The target is a bacterial GIY-YIG domain-containing protein, or possibly one domain of it.

Target sequence: MWYVYVLISEMDGRRYIGCSGDLQRRMREHEDGMVASTRARRPLKLIHTEQFGSRIDAMKREKFFKTGKGREFLKLSGF

Starting antibody Fv, numbered sequentially along each chain: VH: EVQLQQSGAELVRPGALVKLSCKASGFIISKNVTHWVKQRPEQGLEWIGWILAYRGETIYDPRFRGKASITADTSSNTAYLQLSSLTSEDAAVYYCATEVDENGYFGLYWGQGTTLTVSA VL: DIQMTQSPSSLFASLGGKVTITCKASQDLHDELAWFQHKPGKGPRLLIHYDSDRAPGIPSRFSGSGSGRDYSFSISNLEPEDIATYYCLQLYGKWTFGGGTKLEIK

The two are predicted to dock like this:
Amino acid sequence: MWYVYVLISEMDGRRYIGCSGDLQRRMREHEDGMVASTRARRPLKLIHTEQFGSRIDAMKREKFFKTGKGREFLKLSGF
Amino acid sequence: EVQLQQSGAELVRPGALVKLSCKASGFIISKNVTHWVKQRPEQGLEWIGWILAYRGETIYDPRFRGKASITADTSSNTAYLQLSSLTSEDAAVYYCATEVDENGYFGLYWGQGTTLTVSA
Amino acid sequence: DIQMTQSPSSLFASLGGKVTITCKASQDLHDELAWFQHKPGKGPRLLIHYDSDRAPGIPSRFSGSGSGRDYSFSISNLEPEDIATYYCLQLYGKWTFGGGTKLEIK
């Protein structure tokens, strides 16, 4: 079970996009400052998740969300 | 321009205490994560810990708990590494390094290093 | 703790040539890996963060690739200023350094 997730930083208002096979543990890692890309950007809010049966499909979706079209999709969806 | 300027070389006696400094310019040190790193010629690089003063967070590698104390002073924009009960194993070059978010891009800036020598 | 295996430990290369250095992690780093350059008597310098590509001011002849546990770093069109030791650094959780690669040119 794999997840693509979108966080919003309350410090800077910008998104962070990642994927994980253990969403609850990964959210705790972000909260605890274990992730270099987000540790100074806390607090973070989980605003979107999508679930996938494979890591490869989750990684493809993560890459899409990091593109300009993916950002447009998230914006239009309210995320 | 982002820079980290470390204090000068130290020669100290066993059992003493030393406080090394890392002054930031071009960013606010208390709002960024600053790491301390130890380098010995044959041991490679060892992570000591980090501080994020804005959130009151300090994290240490277990190998350095009781040996190292990391602090920061917002008014002087300086991070510090204090080492206690010095032995020959503490003789090393010590680096500070700061993770800086540059409009969503990851920045990592290093100081020039401080050489610590412990006299026998 | 995350183990980082950096290979090779040393390299000899010619000016204008290309070298490749690898790092393997004991677990998925989620792109939390950086490459930096260290010259004696100077502070280390960030070259590449996988998520952000090259650091500002770093020439395009420095490049990185890889994901998950396997990362590589290359320098093309080698110049005399590239004589240095190069390290990978995993940033996920604690920092863990690779063992370093000493580059000699000529």
């Amino acid at each position: 079970m794999w997840y693509v997730y979108v966080l919003i930083s309350e410090m800077d208002g910008r998104r962070y996009i990642g994927c994980s096979g253990d969403l609850q543990r990964r959210m705790r890692e972000h909260e605890d400052g274990m992730v270099a890309s987000t540790r100074a950007r806390r607090p973070l809010k989980l605003i979107h998740t999508e679930q996938f049966g494979s890591r490869i499909d989750a990684m493809k979706r993560e890459k899409f969300f990091k593109t300009g079209k993916g950002r447009e999709f998230l914006k239009l969806s309210g995320f | 321009e982002v820079q980290l300027q470390q204090s000068g070389a130290e020669l100290v006696r066993p059992g003493a205490l030393v406080k090394l400094s890392c002054k930031a310019s071009g960013f606010i040190i208390s709002k960024n994560v600053t790491h301390w790193v130890k380098q010995r010629p044959e041991q490679g690089l060892e992570w000591i810990g980090w501080i994020l003063a804005y959130r009151g967070e300090t994290i240490y590698d277990p190998r350095f708990r009781g040996k190292a104390s990391i602090t920061a002073d917002t008014s002087s924009n300086t991070a510090y590494l204090q080492l206690s009960s010095l032995t020959s194993e503490d003789a090393a070059v010590y680096y500070c390094a700061t993770e800086v978010d540059e409009n969503g891009y990851f920045g990592l800036y290093w100081g020039q290093g401080t050489t610590l020598t412990v006299s026998a | 703790d995350i183990q980082m295996t950096q290979s090779p430990s040393s390299l000899f290369a010619s000016l204008g040539g290309k070298v490749t250095i690898t790092c393997k992690a004991s677990q998925d780093l989620h792109d939390e890996l950086a490459w930096f350059q260290h010259k004696p008597g100077k502070g280390p310098r960030l070259l590449i963060h996988y998520d952000s590509d090259r650091a500002p001011g770093i020439p395009s002849r420095f490049s990185g690739s890889g994901s998950g546990r396997d990362y590589s770093f290359s320098i093309s069109n080698l110049e005399p200023e590239d004589i240095a030791t190069y390290y990978c650094l995993q940033l996920y959780g604690k920092w863990t350094f690779g063992g370093g690669t000493k580059l000699e040119i000529k």

All structures and binding effects here are model predictions, and none is an experimental measurement.

## Step 1: heavy-chain E57V

Consider heavy-chain E57V, which is predicted to worsen binding greatly. In the parent, meaning the best design so far, this CDR-H2 glutamate forms a salt bridge with target R42. Valine cannot pair with a charge, which probably explains why the variant finds no reliable binding position.

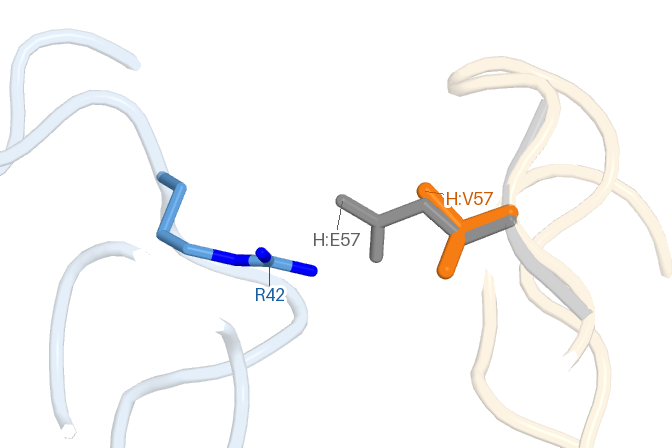
Heavy-chain E57V overlaid on the parent's pose near target R42, with the old side chain gray, the new one orange and target residues blue. Throughout, dashed lines are the polar contacts of just the one model drawn; only those that persist from model to model count as bonds in the text.

## Step 2: heavy-chain R55Y

Compared with the parent, heavy-chain R55Y produces much looser predicted binding. The CDR-H2 arginine lies against target R42 despite their shared positive charge. Tyrosine removes that repulsion, yet the complex can no longer be placed with confidence. Arginines can stack their flat ends, so the packing may outweigh the charge penalty.

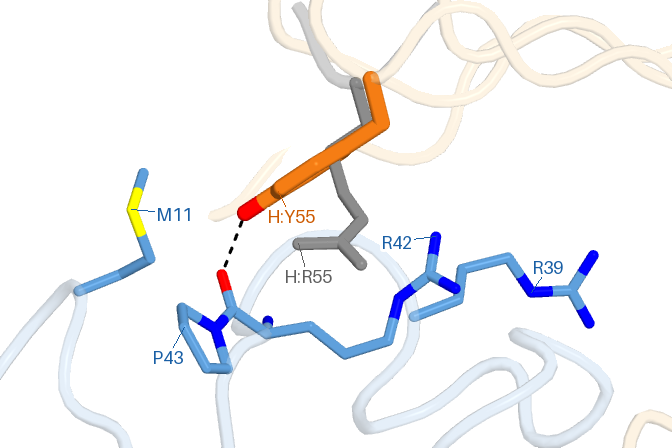
Heavy-chain R55Y with target M11, R39, R42 and P43.

## Step 3: heavy-chain Y54S

Introduced into CDR-H2, heavy-chain Y54S is a major setback for predicted binding. The tyrosine rests on M11 in a target loop, and aromatic rings are good partners for methionine. Serine is probably too small to keep that contact, and no dependable pose emerges.

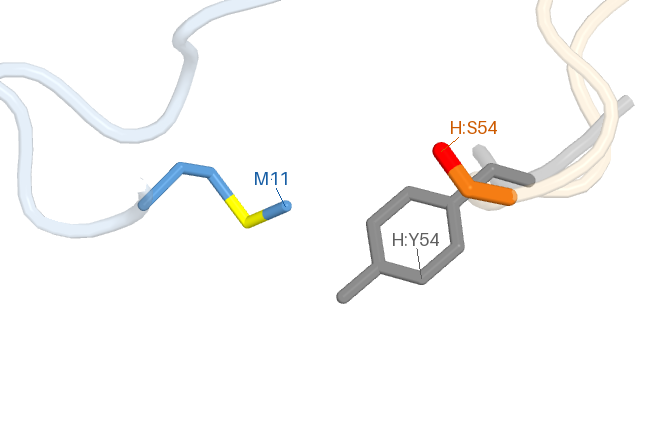
Heavy-chain Y54S beside target M11.

## Step 4: heavy-chain E99Q, light-chain H49S

Relative to the parent, the binder carrying heavy-chain E99Q and light-chain H49S shows a large loss of predicted affinity. E99 in CDR-H3 contacts target A36 and forms a salt bridge with target R39, whereas framework H49 only grazes target S37. The variant's docking is uncertain. Losing the charge is the likelier cause, though neither replacement is tested alone.

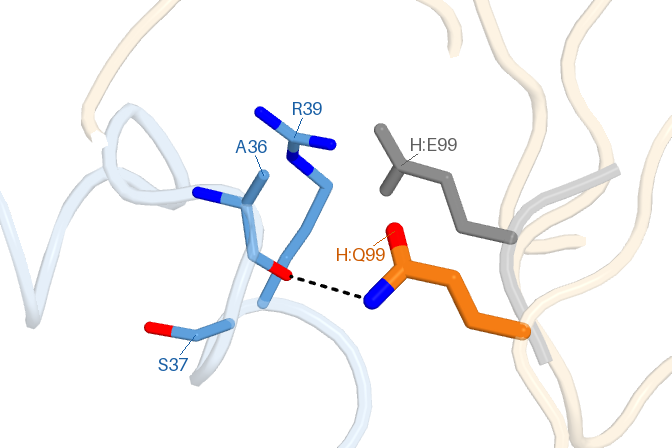
Heavy-chain E99Q with target A36, S37 and R39.

## Step 5: light-chain Y92H and G93S

With light-chain Y92H and G93S, the modelled hold on the target loosens sharply. In CDR-L3, Y92 touches and hydrogen-bonds to E29 on a target helix, while the G93 backbone bonds to target R39 and the backbone of target M34. No convincing pose remains. A smaller ring could pack less well, or serine could crowd the close backbone approach.

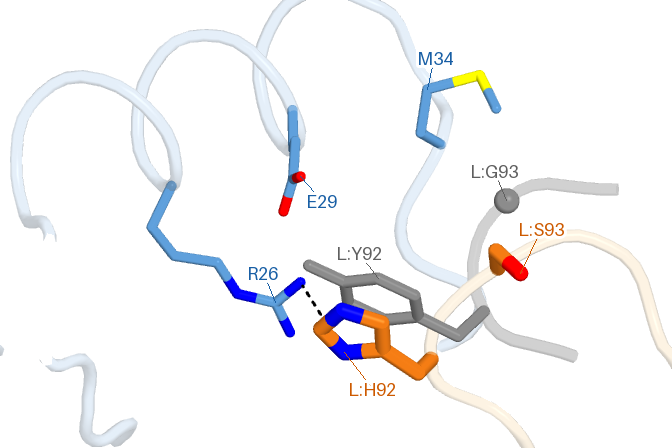
Light-chain Y92H and G93S near target R26, E29 and M34.

## Step 6: heavy-chain R55Q

Consider heavy-chain R55Q, which the model expects to weaken binding severely. Like tyrosine, glutamine removes the like-charge pairing with target R42 and leaves the docking unresolved. With both an aromatic and a flexible polar residue faring poorly, arginine's own reach and shape seem to matter.

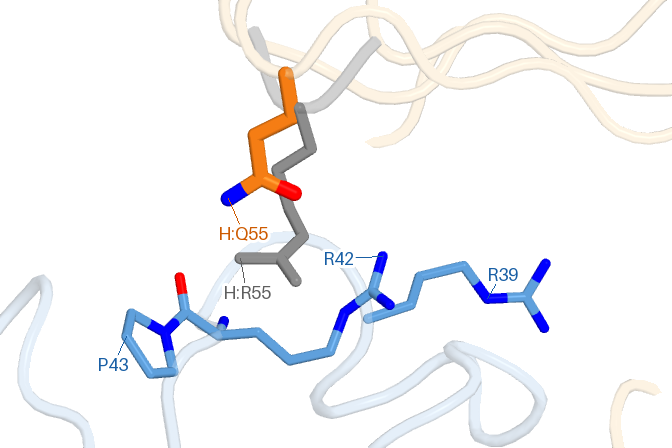
Heavy-chain R55Q overlaid on the parent's pose, with target R39, R42 and P43.

## Step 7: light-chain Y92F

Set against the parent, light-chain Y92F produces tighter predicted binding. Removing the hydroxyl costs the hydrogen bond to target E29, but the ring still lies against that residue and now also meets target M34. This spot apparently rewards nonpolar packing more than the hydrogen bond.

Elsewhere, heavy-chain Y54 gains a hydrogen bond to the target R42 backbone, and light-chain L91 loses contact with target A36. This variant becomes the parent.

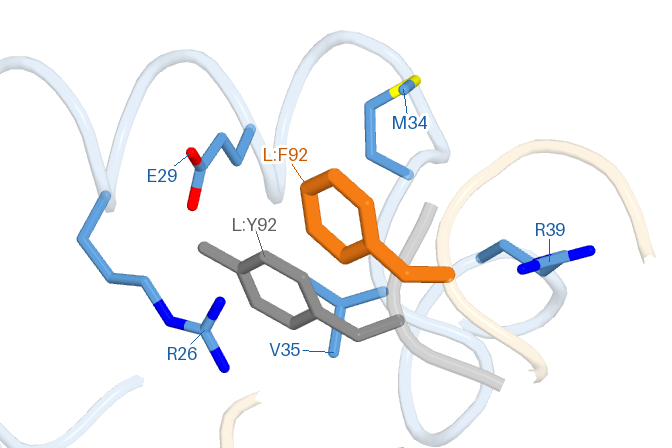
Light-chain Y92F among target R26, E29, M34, V35 and R39.

## Step 8: heavy-chain R55K, light-chain E32R

Introduced together, heavy-chain R55K and light-chain E32R are a serious setback for computed binding. E32 in CDR-L1 touches target A36 and hydrogen-bonds to its backbone, a role that arginine, mainly a donor, is unlikely to fill in the same way. Lysine keeps the charge beside target R42 but lacks arginine's flat end. Either change could explain the lack of a trustworthy pose.

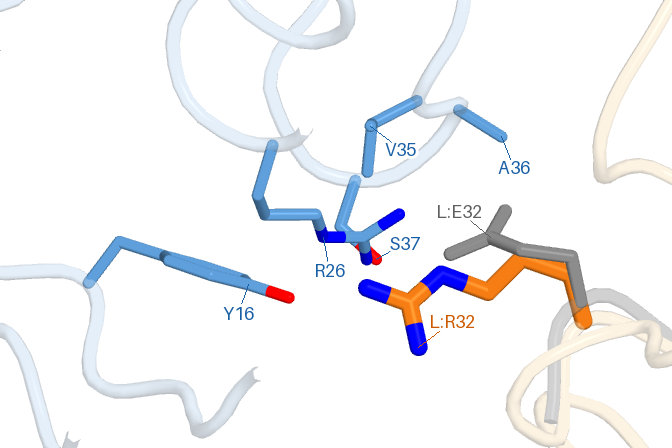
Light-chain E32R overlaid on the parent's pose, with target Y16, R26, V35, A36 and S37.

## Step 9: heavy-chain F106V, light-chain G93R

In comparison to the parent, the binder with heavy-chain F106V and light-chain G93R shows a steep drop in predicted affinity. Valine shortens the CDR-H3 side chain that meets target A36. Arginine adds bulk and positive charge where the glycine backbone bonds to target M34 and R39. Crowding there is a plausible reason the variant cannot be placed reliably, but the two effects are not separated.

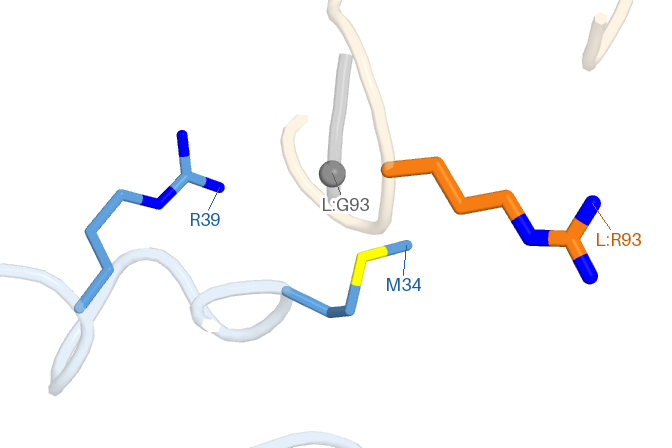
Light-chain G93R overlaid on the parent's pose beside target M34 and R39.

## Step 10: heavy-chain N32W and V33E

With heavy-chain N32W and V33E in CDR-H1, the predicted grip loosens considerably. W32 reaches target A40, where asparagine had no steady contact, and E33 keeps valine's packing on target R39 while adding a salt bridge. However, the pose shifts and heavy-chain E99 loses its own bridge to R39. The new acid may simply compete for an arginine that already has a partner, and the bulky tryptophan may also move the binder.

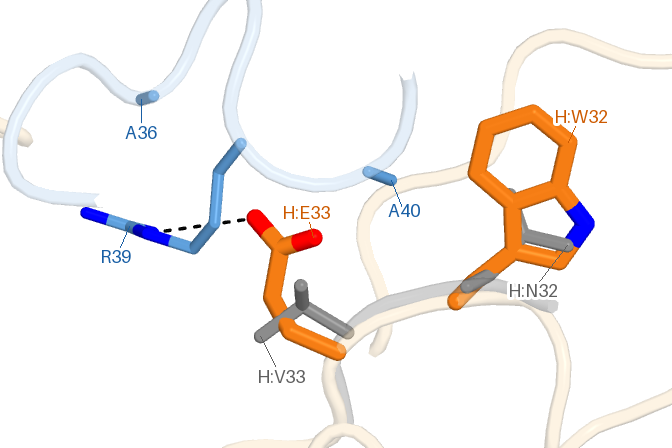
Heavy-chain V33E and N32W with target A36, R39 and A40.

## Step 11: heavy-chain N103Y and F106Y

Consider heavy-chain N103Y and F106Y, which leave predicted binding about where it was. Position 103 only brushes target R14 with either residue, and Y106 gives up phenylalanine's contact with target A36. Meanwhile, light-chain E32 gains contacts with target V35 and the S37 backbone, and light-chain Y50 meets S37, perhaps offsetting the loss. The parent is retained.

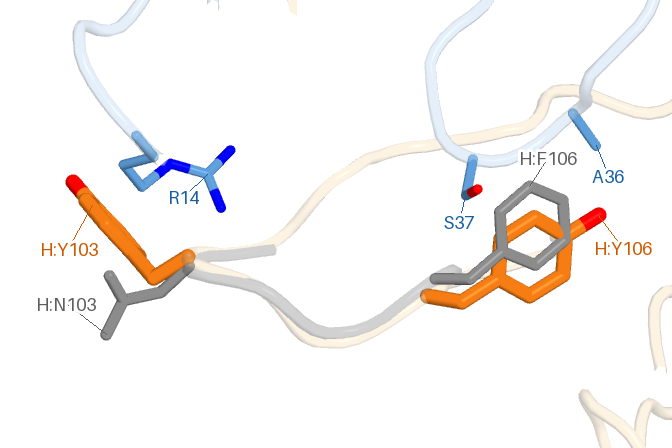
Heavy-chain N103Y and F106Y with target R14, A36 and S37.

## Step 12: heavy-chain N32Y and V33A

Compared with the parent, heavy-chain N32Y and V33A produce tighter modelled binding. Their direct contacts are faint: Y32 just reaches target A40, and A33 keeps only a trace of valine's contact with target R39.

The gains appear elsewhere. Heavy-chain L52 now packs against target R39, heavy-chain Y54 against A40, and light-chain E32 against V35, while heavy-chain D101 no longer sits close to the like-charged target D12. The pair may let the target loop settle more snugly, though neither replacement can take the credit alone. Both are carried forward.

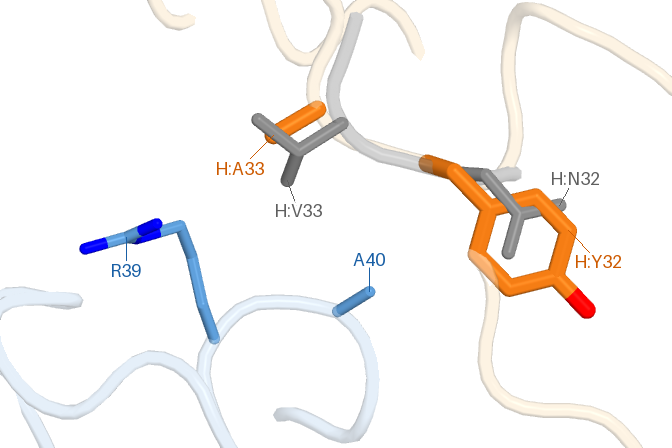
Heavy-chain V33A and N32Y beside target R39 and A40.

## Step 13: heavy-chain Y105E

Introduced into CDR-H3, heavy-chain Y105E is a roughly neutral change for predicted binding. Neither residue makes a lasting contact with the target, so the added charge presumably has nothing to pair with. The parent stays.

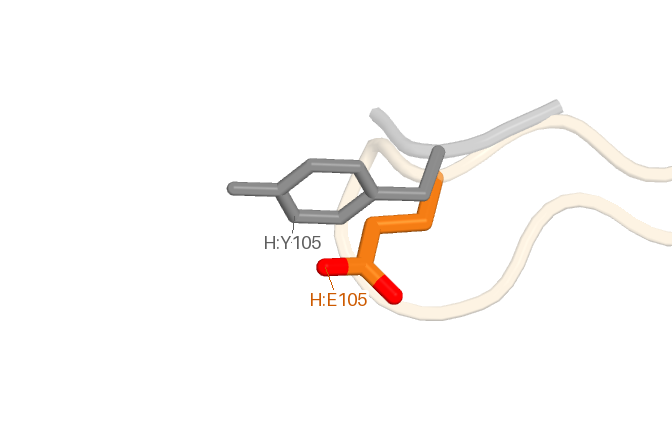
Heavy-chain Y105E, with no target residue close enough to draw.

## Step 14: heavy-chain Y32R, light-chain F92Q

Relative to the parent, the binder carrying heavy-chain Y32R and light-chain F92Q shows a large loss of computed affinity. F92 covers target E29, M34 and V35, whereas glutamine only skims R26, E29 and M34. R32 loses the faint touch on target A40.

Heavy-chain E99 gains packing against target R39, but heavy-chain L52 and Y54 lose theirs on R39 and A40, and light-chain E32 loses its hydrogen bond to the A36 backbone. Both replacements may contribute to this poorer fit.

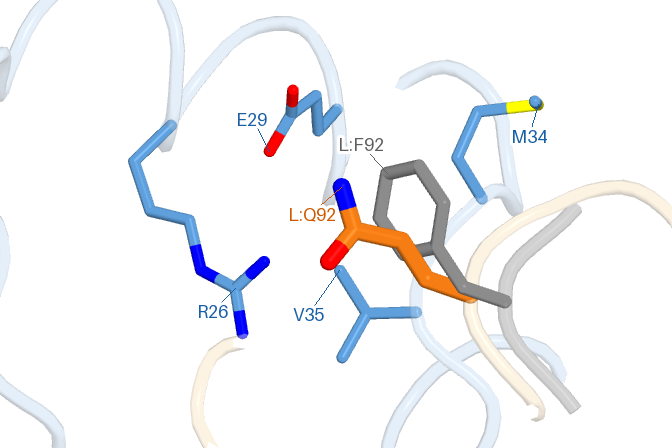
Light-chain F92Q with target R26, E29, M34 and V35.

## Step 15: heavy-chain G104R, light-chain F92V

With heavy-chain G104R and light-chain F92V, the predicted hold weakens drastically, and no credible pose is found. G104 in CDR-H3 lies just within reach of target R14, so arginine could bring crowding and repulsion. Valine is nonpolar but probably too short to span target E29, M34 and V35 as phenylalanine does. Either could be responsible.

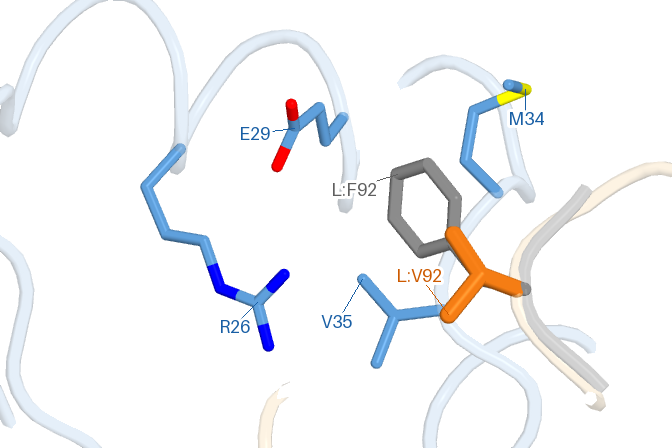
Light-chain F92V overlaid on the parent's pose, with target R26, E29, M34 and V35.

## What the predictions favor

The best design comes from step 12 and carries light-chain Y92F with heavy-chain N32Y and V33A. It is predicted to bind far better than the starting design, with moderate confidence in the modelled interface.

Final sequence: VH: EVQLQQSGAELVRPGALVKLSCKASGFIISKYATHWVKQRPEQGLEWIGWILAYRGETIYDPRFRGKASITADTSSNTAYLQLSSLTSEDAAVYYCATEVDENGYFGLYWGQGTTLTVSA VL: DIQMTQSPSSLFASLGGKVTITCKASQDLHDELAWFQHKPGKGPRLLIHYDSDRAPGIPSRFSGSGSGRDYSFSISNLEPEDIATYYCLQLFGKWTFGGGTKLEIK

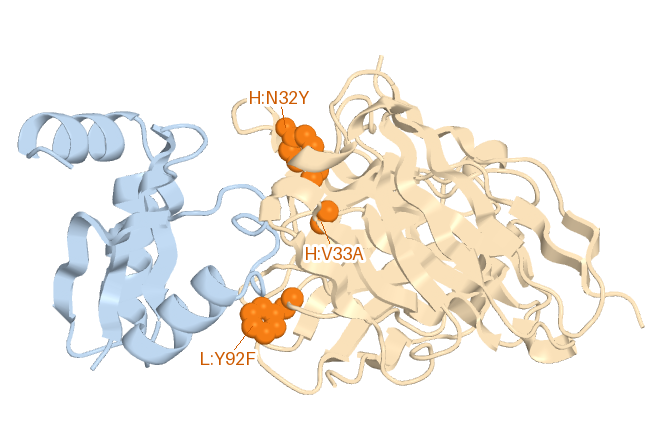
The final complex, with the target pale blue, the binder pale orange and side chains that differ from the start as orange spheres.

The interface centres on the target loop from M34 to R42, and the predictions favor giving each of its arginines an acidic partner: heavy-chain E57 for R42 and heavy-chain E99 for R39. The final model also has untested salt bridges from heavy-chain D101 to target R14 and from light-chain D28 to target R55.

Aromatic rings suit two spots: heavy-chain Y54 against target M11 and A40, and light-chain F92 against target E29, M34 and V35, where phenylalanine outperforms tyrosine. Arginine is preferred at heavy-chain 55 despite the neighbouring positive charge, and tyrosine at heavy-chain 32 works well together with a small alanine at 33. Light-chain G93 and E32, which hydrogen-bond to the target loop, look worth keeping, although they are only changed alongside other residues.

Heavy-chain 103, 105 and 106 tolerate some changes without gain. The predictions argue against removing the established salt bridges, shrinking the aromatics at heavy-chain 54 or light-chain 92, and forcing a second acid and extra bulk in beside target R39 and A40.